The binder covers a surface of the cyclic-phosphate processing Receiver domain-containing protein from Stanwilliamsviridae where a helix bearing tryptophans and methionines lies beside a short strand and neighbouring loops. All structures here are predicted, and every effect on binding is judged by computation rather than measured.

The target sequence is: MRVWLDDLREAPDGWLWLTSSHAAINWLEWARMMNVHPQVWSFDHDLGGDDTSRIVVLWMCEHNFWPVECKVHSANPVGIEWLRGMIQRYAPEGTLK

The starting minibinder, with 63 residues in three helices, is: QMTISELAEEILGRFAEALANKDEEEFKRVKEEAFEKLGPKLSDRQRRAFEAFIESLLEELEQ

Backbone model:
């Protein structure tokens, strides 16, 4: 399963498109209970209004539940740095692409 | 013999396709099939999490 988290840019063909941190966390709660690890998760940082992907990455840290691969496709340089830094530090080695 | 994880992954792929096509009727068909095939295999807690996930996806579709 490949997940595209972005409120504006459409997911590539065959990807699950999620547009909010709320939807992402609901997916992850269910996936963790079912032991279904995403193969790829690609994050935008800004998700509209005050919503961001930061709480999604914090959820992954808290539960130690990570996709096999994490990518960041944001245009926000501060957001990119924050997301990539957290994934690099806390996710298993090789997770961040 | 499909595991619960394999069945869940197949169902998620079908939800993703329905969302990509903005196909509300296919989404509802996948939802019904998921509860029929996967539902009996879920604990009450897993079922509630699944329902919350489905509601989040339905909100995405209606935008």
């Amino acid at each position: 399963m490949r997940v595209w988290l972005d409120d504006l840019r459409e997911a590539p063909d065959g990807w699950l498109w999620l547009t909010s941190s709320h939807a992402a966390i609901n997916w992850l709660e269910w996936a963790r209970m079912m032991n279904v690890h995403p193969q790829v998760w690609s994050f935008d940082h800004d998700l509209g209004g005050d919503d961001t992907s930061r709480i999604v990455v914090l959820w992954m840290c808290e539960h130690n539940f990570w996709p096999v691969e994490c990518k960041v496709h944001s245009a926000n340089p501060v957001g990119i740095e924050w997301l990539r830094g957290m994934i690099q530090r806390y996710a298993p080695e090789g997770t961040l692409k | 013999q499909m595991t619960i994880s394999e069945l869940a992954e197949e169902i998620l792929g079908r939800f993703a396709e329905a969302l990509a096509n903005k196909d509300e009727e296919e989404f509802k068909r996948v939802k019904e099939e998921a509860f029929e095939k996967l539902g009996p295999k879920l604990s009450d807690r897993q079922r509630r999490a699944f329902e919350a996930f489905i509601e989040s996806l339905l909100e995405e579709l209606e935008q």

Each design is made from the best so far, called the working design, and compared with it.

## Design 1: Gln46Glu+Ser56Tyr

Model output for Gln46Glu+Ser56Tyr indicates impaired binding to the target. The pair adds a negative charge and a bulky ring to binder helix 3, but neither this design nor the starting one is placed reliably on the target, so contacts cannot explain the decline.

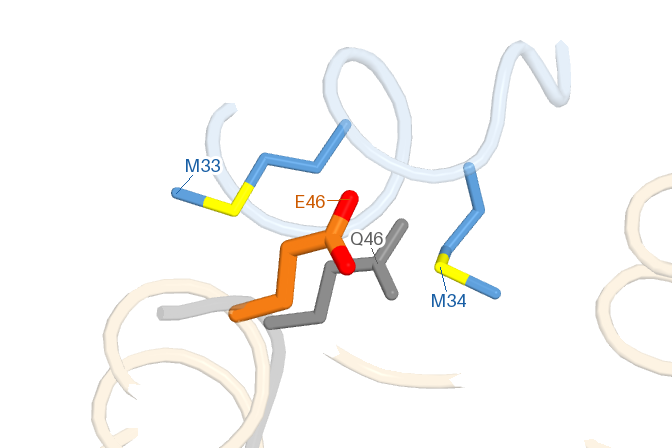
Gln46Glu is shown with target Met33 and Met34, with the old side chain gray, the new one orange and target residues blue. The close-ups each come from a single predicted structure, whose polar contacts are dashed; the discussion ignores those that don't recur across predictions.

## Design 2: Arg45Gln+Ala49Gly

Arg45Gln+Ala49Gly, when compared with the working design, produces looser predicted binding. Helix 3 loses a positive charge and gains a glycine, which generally destabilizes helices. The binding geometry remains uncertain, however, and neither substitution can be blamed individually.

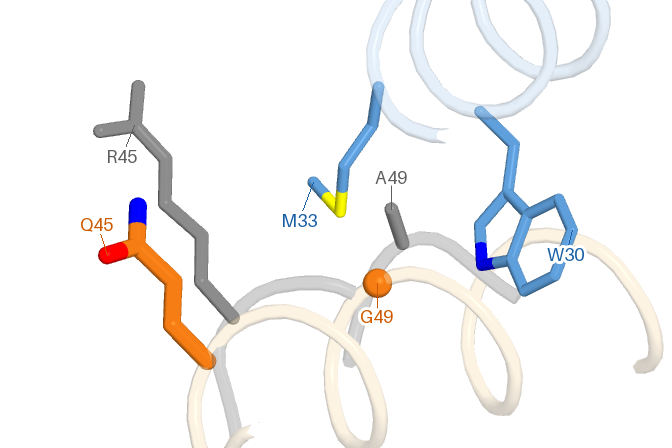
Arg45Gln and Ala49Gly are shown with target Trp30 and Met33.

## Design 3: Ser56Tyr

Per the model, Ser56Tyr alone probably impairs recognition of the target. Exchanging this small helix 3 side chain for a phenol is thus unfavorable even without Gln46Glu, although there is no dependable complex to show why.

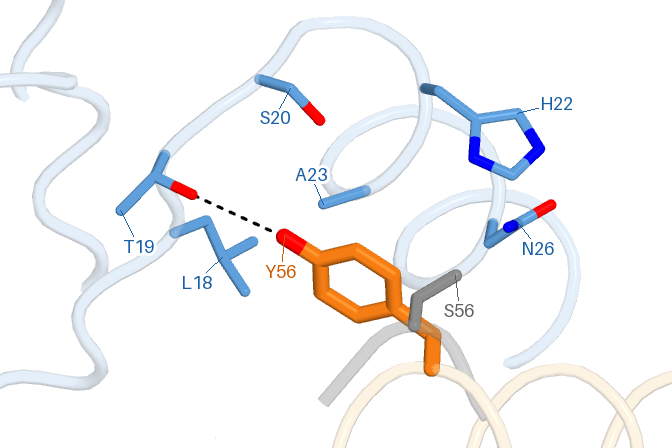
Ser56Tyr is shown with target residues including His22, Ala23 and Asn26.

## Design 4: Arg45Val

Model output for Arg45Val indicates essentially unaltered binding. A short, branched hydrocarbon replaces a long, charged side chain in helix 3, and the binder's placement stays unresolved. The starting sequence remains the working design.

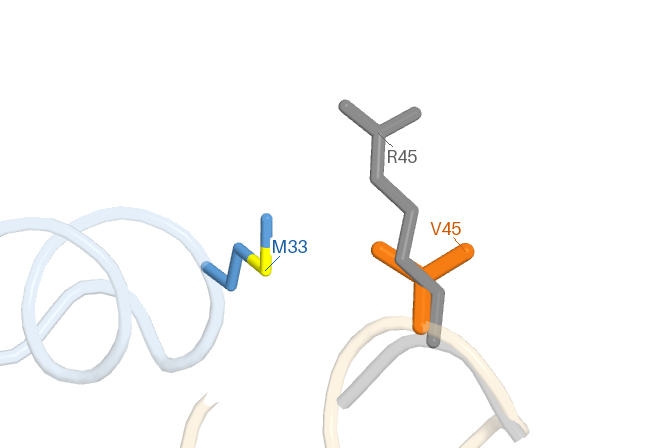
Arg45Val is shown with target Met33.

## Design 5: Ala52Asn+Glu60Gln

Ala52Asn+Glu60Gln produces far tighter predicted binding than the working design, and both substitutions are carried forward. Helix 3, previously without a reliable position, now docks in a defined way. Binder Gln60 hydrogen-bonds to the backbone of target Trp17 and Thr19 and to the Thr19 side chain, while resting against Leu18 and Thr19. The backbone of binder Asn52 bonds to target Asn26. An amide can donate hydrogen bonds where a carboxylate cannot, which may suit the target's exposed backbone, but this design does not separate the two substitutions.

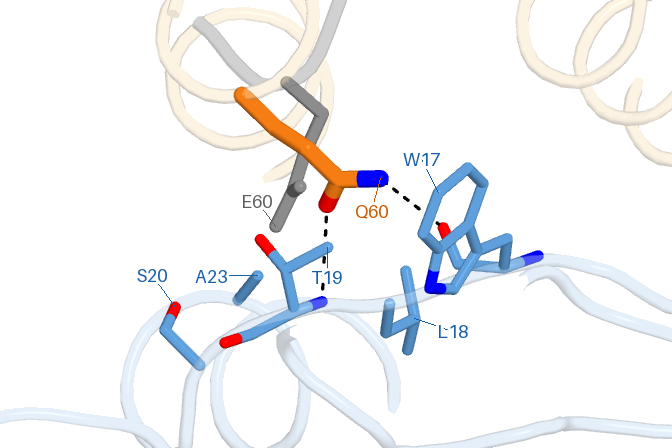
Glu60Gln is shown with target residues including Trp17, Leu18 and Thr19.

## Design 6: Ala16Phe

Per the model, Ala16Phe probably impairs recognition severely. Both alanine and phenylalanine at this helix 1 position lie against target Leu16. The ring gains no new partner, which suggests that it adds bulk where a methyl group already fits.

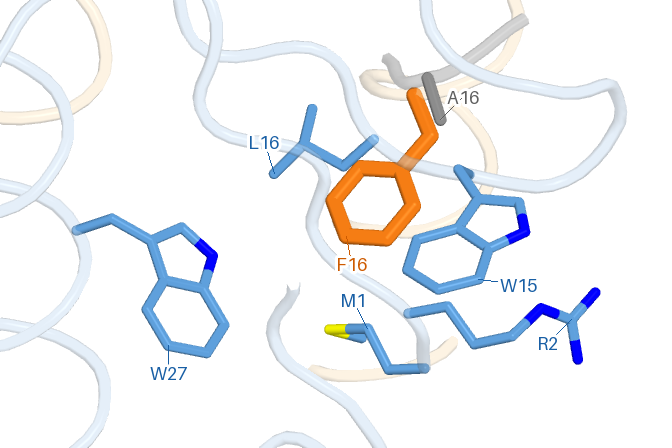
Ala16Phe is shown with target residues including Trp15, Leu16 and Trp27.

## Design 7: Leu12His+Ala49Ile+Phe53Ile

Model output for Leu12His+Ala49Ile+Phe53Ile indicates greatly impaired binding, and the binder no longer docks reliably. Beforehand, Leu12 in helix 1 contacts target Met1, Trp27 and Trp30. In helix 3, Ala49 meets target Trp30 and Met33, and Phe53 meets target Asn26, Trp27 and Trp30. Altering polarity and shape together probably disrupts the fit around the tryptophans.

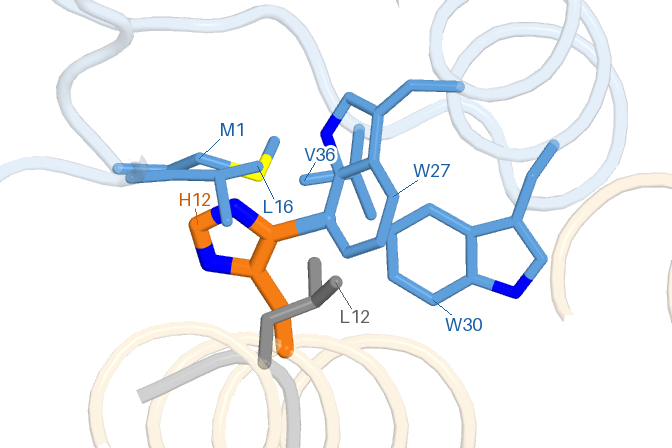
Leu12His is shown with target residues including Met1, Trp27 and Trp30.

## Design 8: Leu19Phe+Gln60Met

Relative to the working design, Leu19Phe+Gln60Met produces much looser predicted binding, with no trustworthy placement. Leu19 in helix 1 only grazes target Leu16 and Trp17, whereas binder Gln60 makes hydrogen bonds that methionine cannot reproduce. Their loss is a plausible cause, though the added ring may contribute.

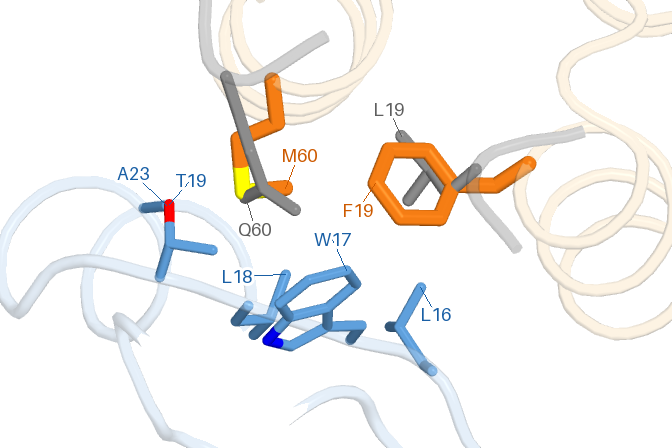
Leu19Phe and Gln60Met are shown with target residues including Leu16, Trp17 and Thr19.

## Design 9: Ala16Ser

Per the model, Ala16Ser probably weakens recognition. Serine keeps alanine's contact with target Leu16 and adds a hydrogen bond to the backbone of target Trp15. That bond may not repay the cost of removing water from a hydroxyl beside a nonpolar side chain.

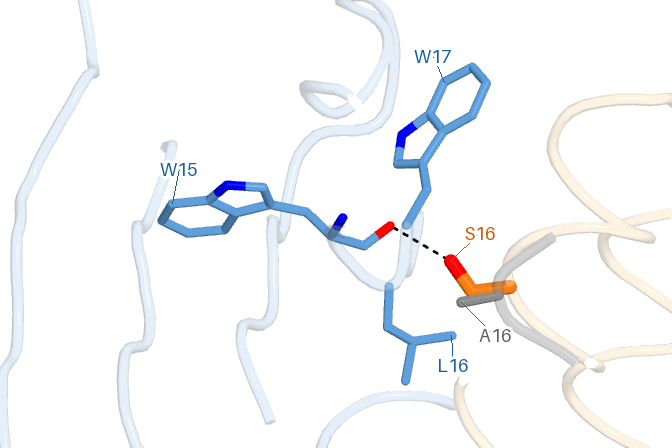
Ala16Ser is shown with target Trp15, Leu16 and Trp17.

## Design 10: Ile4Val

Model output for Ile4Val indicates little change in binding, and the substitution is not kept. Either side chain, near the start of helix 1, only brushes target Met34, so shortening it presumably sacrifices little.

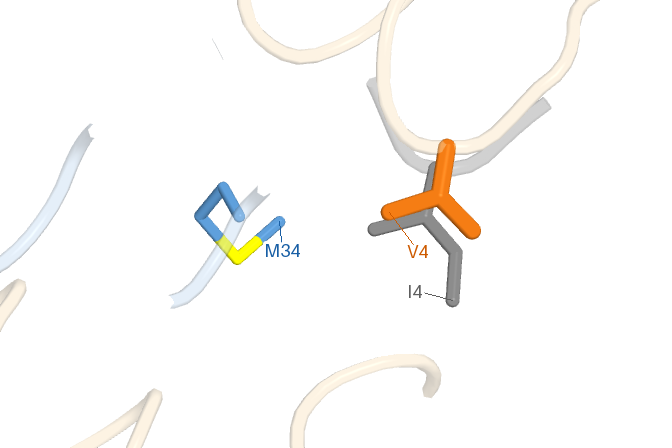
Ile4Val is shown with target Met34.

## Design 11: Gln60Asn

Gln60Asn, when compared with the working design, produces far looser predicted binding. Asparagine still bonds to the backbone of target Trp17 and touches Thr19, but loses the hydrogen bonds to Thr19 and the packing against Leu18. The amide apparently needs glutamine's extra methylene to reach all its partners.

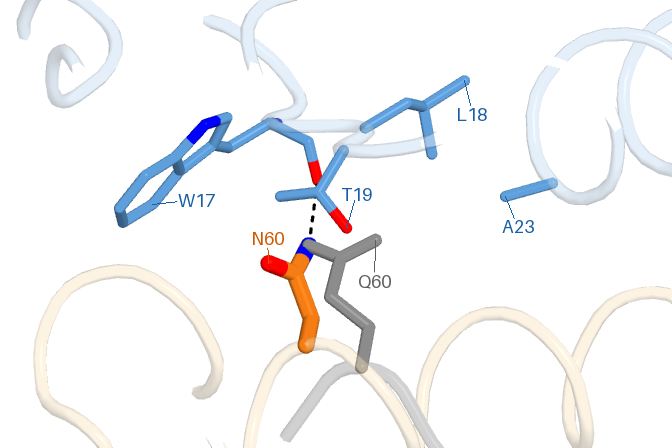
Gln60Asn is shown with target Trp17, Leu18, Thr19 and Ala23.

## Design 12: Ser56Gln

Per the model, Ser56Gln probably impairs recognition greatly. Serine sits against target Ala23 and hydrogen-bonds to Asn26; glutamine instead bonds to target His22 and leans on Asn26. Binder Phe53 also loses contact with target Asn26, and binder Gln60 its bond to the target Thr19 side chain. A larger residue may displace helix 3, consistent with the tyrosine result.

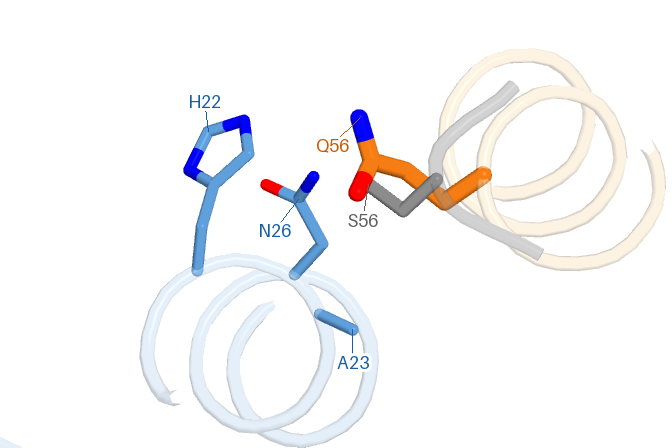
Ser56Gln is shown with target His22, Ala23 and Asn26.

## Design 13: Leu12Thr

Model output for Leu12Thr indicates improved binding, and it joins the working design. Threonine retains contact with target Met1 and Trp27 but gives up Trp30, and binder Phe53 leaves target Asn26. In return, binder Ser5 hydrogen-bonds to the backbone of target Met34, and binder Ala8 packs against that methionine. The smaller side chain may let helix 1 settle closer.

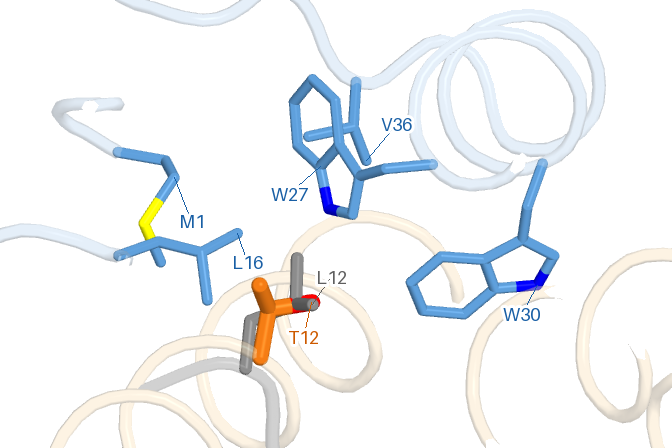
Leu12Thr is shown with target residues including Met1, Trp27 and Trp30.

## Design 14: Arg45Met+Gln46Phe+Phe50Ile

Against the working design, Arg45Met+Gln46Phe+Phe50Ile produces much looser predicted binding. These helix 3 positions still cover target Trp30, Met33 and Met34, but phenylalanine cannot make the hydrogen bond from binder Gln46 to the Met33 backbone. Binder Glu9 also loses its bond to the backbone of target Met1. Nonpolar contact seems not to compensate, although no substitution is isolated.

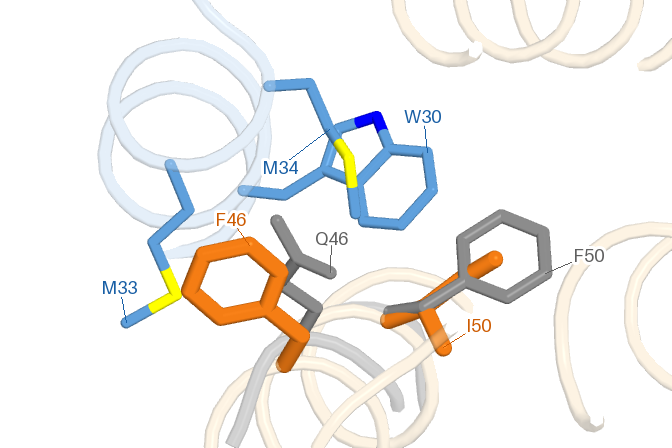
Gln46Phe and Phe50Ile are shown with target Trp30, Met33 and Met34.

## Design 15: Arg45Glu+Ile54Val+Glu62Leu

Per the model, Arg45Glu+Ile54Val+Glu62Leu probably enhances recognition, and all three helix 3 substitutions are retained. Binder Glu45 rests on target Met33, which arginine only skims, and Leu38 in binder helix 2 gains contact with target Trp30. Positions 54 and 62 have no consistent target contact before or after, but may act indirectly, so the credit cannot be assigned.

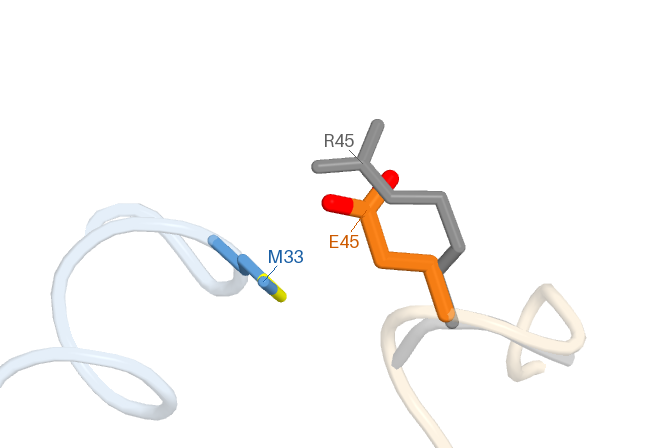
Arg45Glu is shown with target Met33.

## Design 16: Ile4Ala

Model output for Ile4Ala indicates roughly unaltered binding, and isoleucine stays. Binder Ile4 now packs against target Met34, which alanine scarcely reaches. Together with the valine result, this suggests that the contact contributes little.

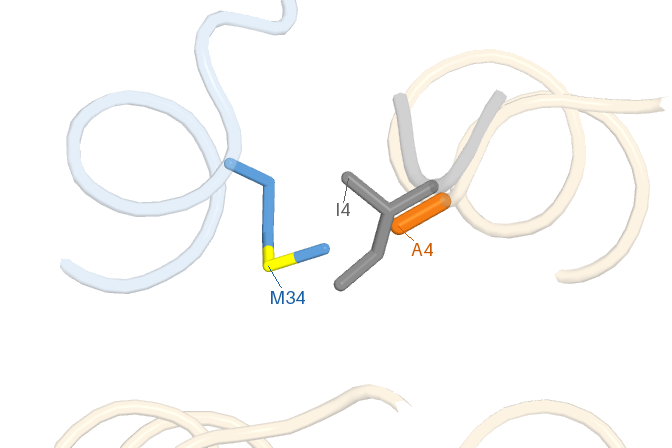
Ile4Ala is shown with target Met34.

## Design 17: Ala16Ile

Ala16Ile produces far looser predicted binding than the working design. Isoleucine extends beyond target Leu16 to Met1, Gly14 and Trp15, and binder Phe53 also reaches Leu16. However, binder Ser5 and Glu9 lose their hydrogen bonds to the target backbone, and binder Ala8 leaves target Met34. The added bulk may lever helix 1 out of position.

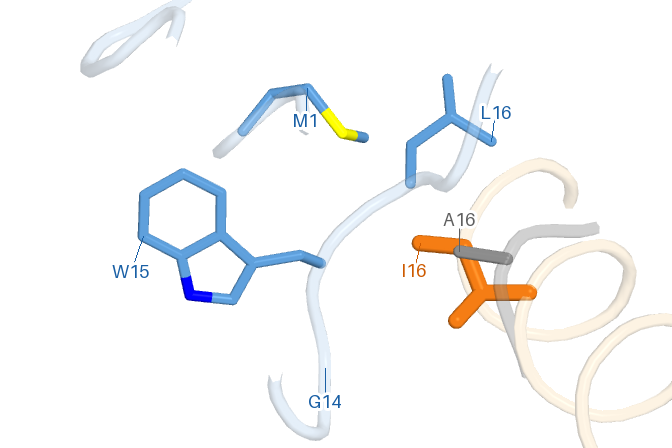
Ala16Ile is shown with target Met1, Gly14, Trp15 and Leu16.

## Design 18: Leu42Met

Per the model, Leu42Met probably enhances recognition, and it is kept. In the loop between binder helices 2 and 3, leucine contacts target Met34, whereas methionine reaches Trp30 as well. Binder Leu38 also gains contact with Met34. The flexible, unbranched side chain plausibly fits better against the tryptophan ring.

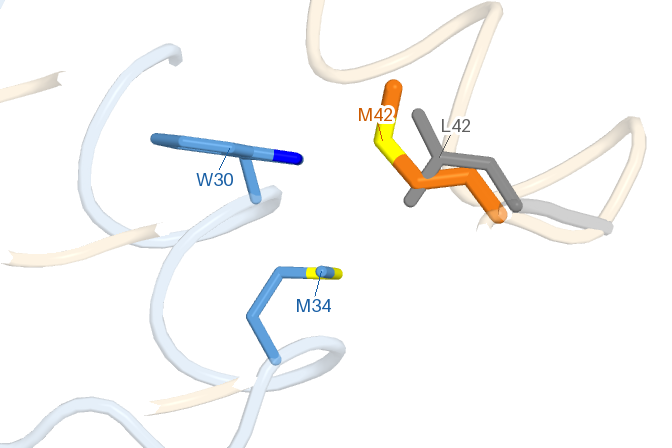
Leu42Met is shown with target Trp30 and Met34.

## What the predictions favor

The best design overall is design 18, which carries Leu12Thr+Leu42Met+Arg45Glu+Ala52Asn+Ile54Val+Glu60Gln+Glu62Leu. Its interface is confidently modelled, and its predicted binding is far better than that of the starting design.

Its sequence is: QMTISELAEEITGRFAEALANKDEEEFKRVKEEAFEKLGPKMSDEQRRAFENFVESLLEQLLQ

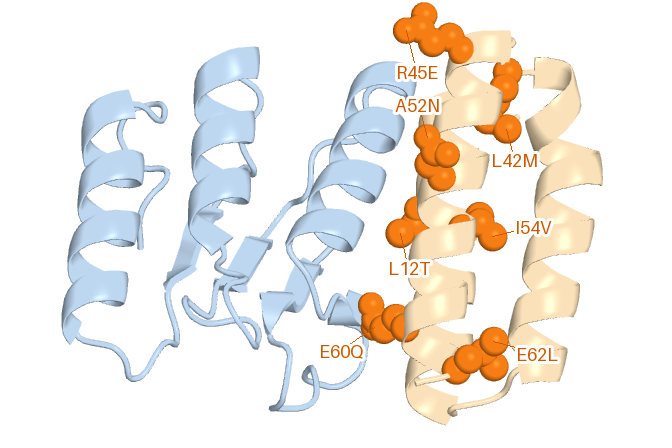
The whole final complex is shown with the target pale blue, the binder pale orange and side chains that differ from the start as orange spheres.

The predictions favor a largely nonpolar cover for target Trp27, Trp30, Met33 and Met34, supplied by binder Ala8, Leu38, Met42, Ala49, Phe50 and Phe53. Of these, only position 42 is tested alone, and it prefers flexible methionine to leucine. At binder position 12, compact threonine is favored over leucine.

Hydrogen bonds surround this cover. Binder position 60 is best served by an amide with glutamine's reach toward target Trp17 and Thr19, and position 56 by a small serine beside target Asn26. Binder Ser5, Glu9 and Gln46 bond to the backbone of target Met34, Met1 and Met33, respectively, while binder position 4 tolerates smaller side chains.

The predictions disfavor enlarging binder Ala16 or making it polar, enlarging Ser56, and shortening Gln60. On this surface, they also weigh against added bulk that gains local contacts at the expense of hydrogen bonds elsewhere along the same helix.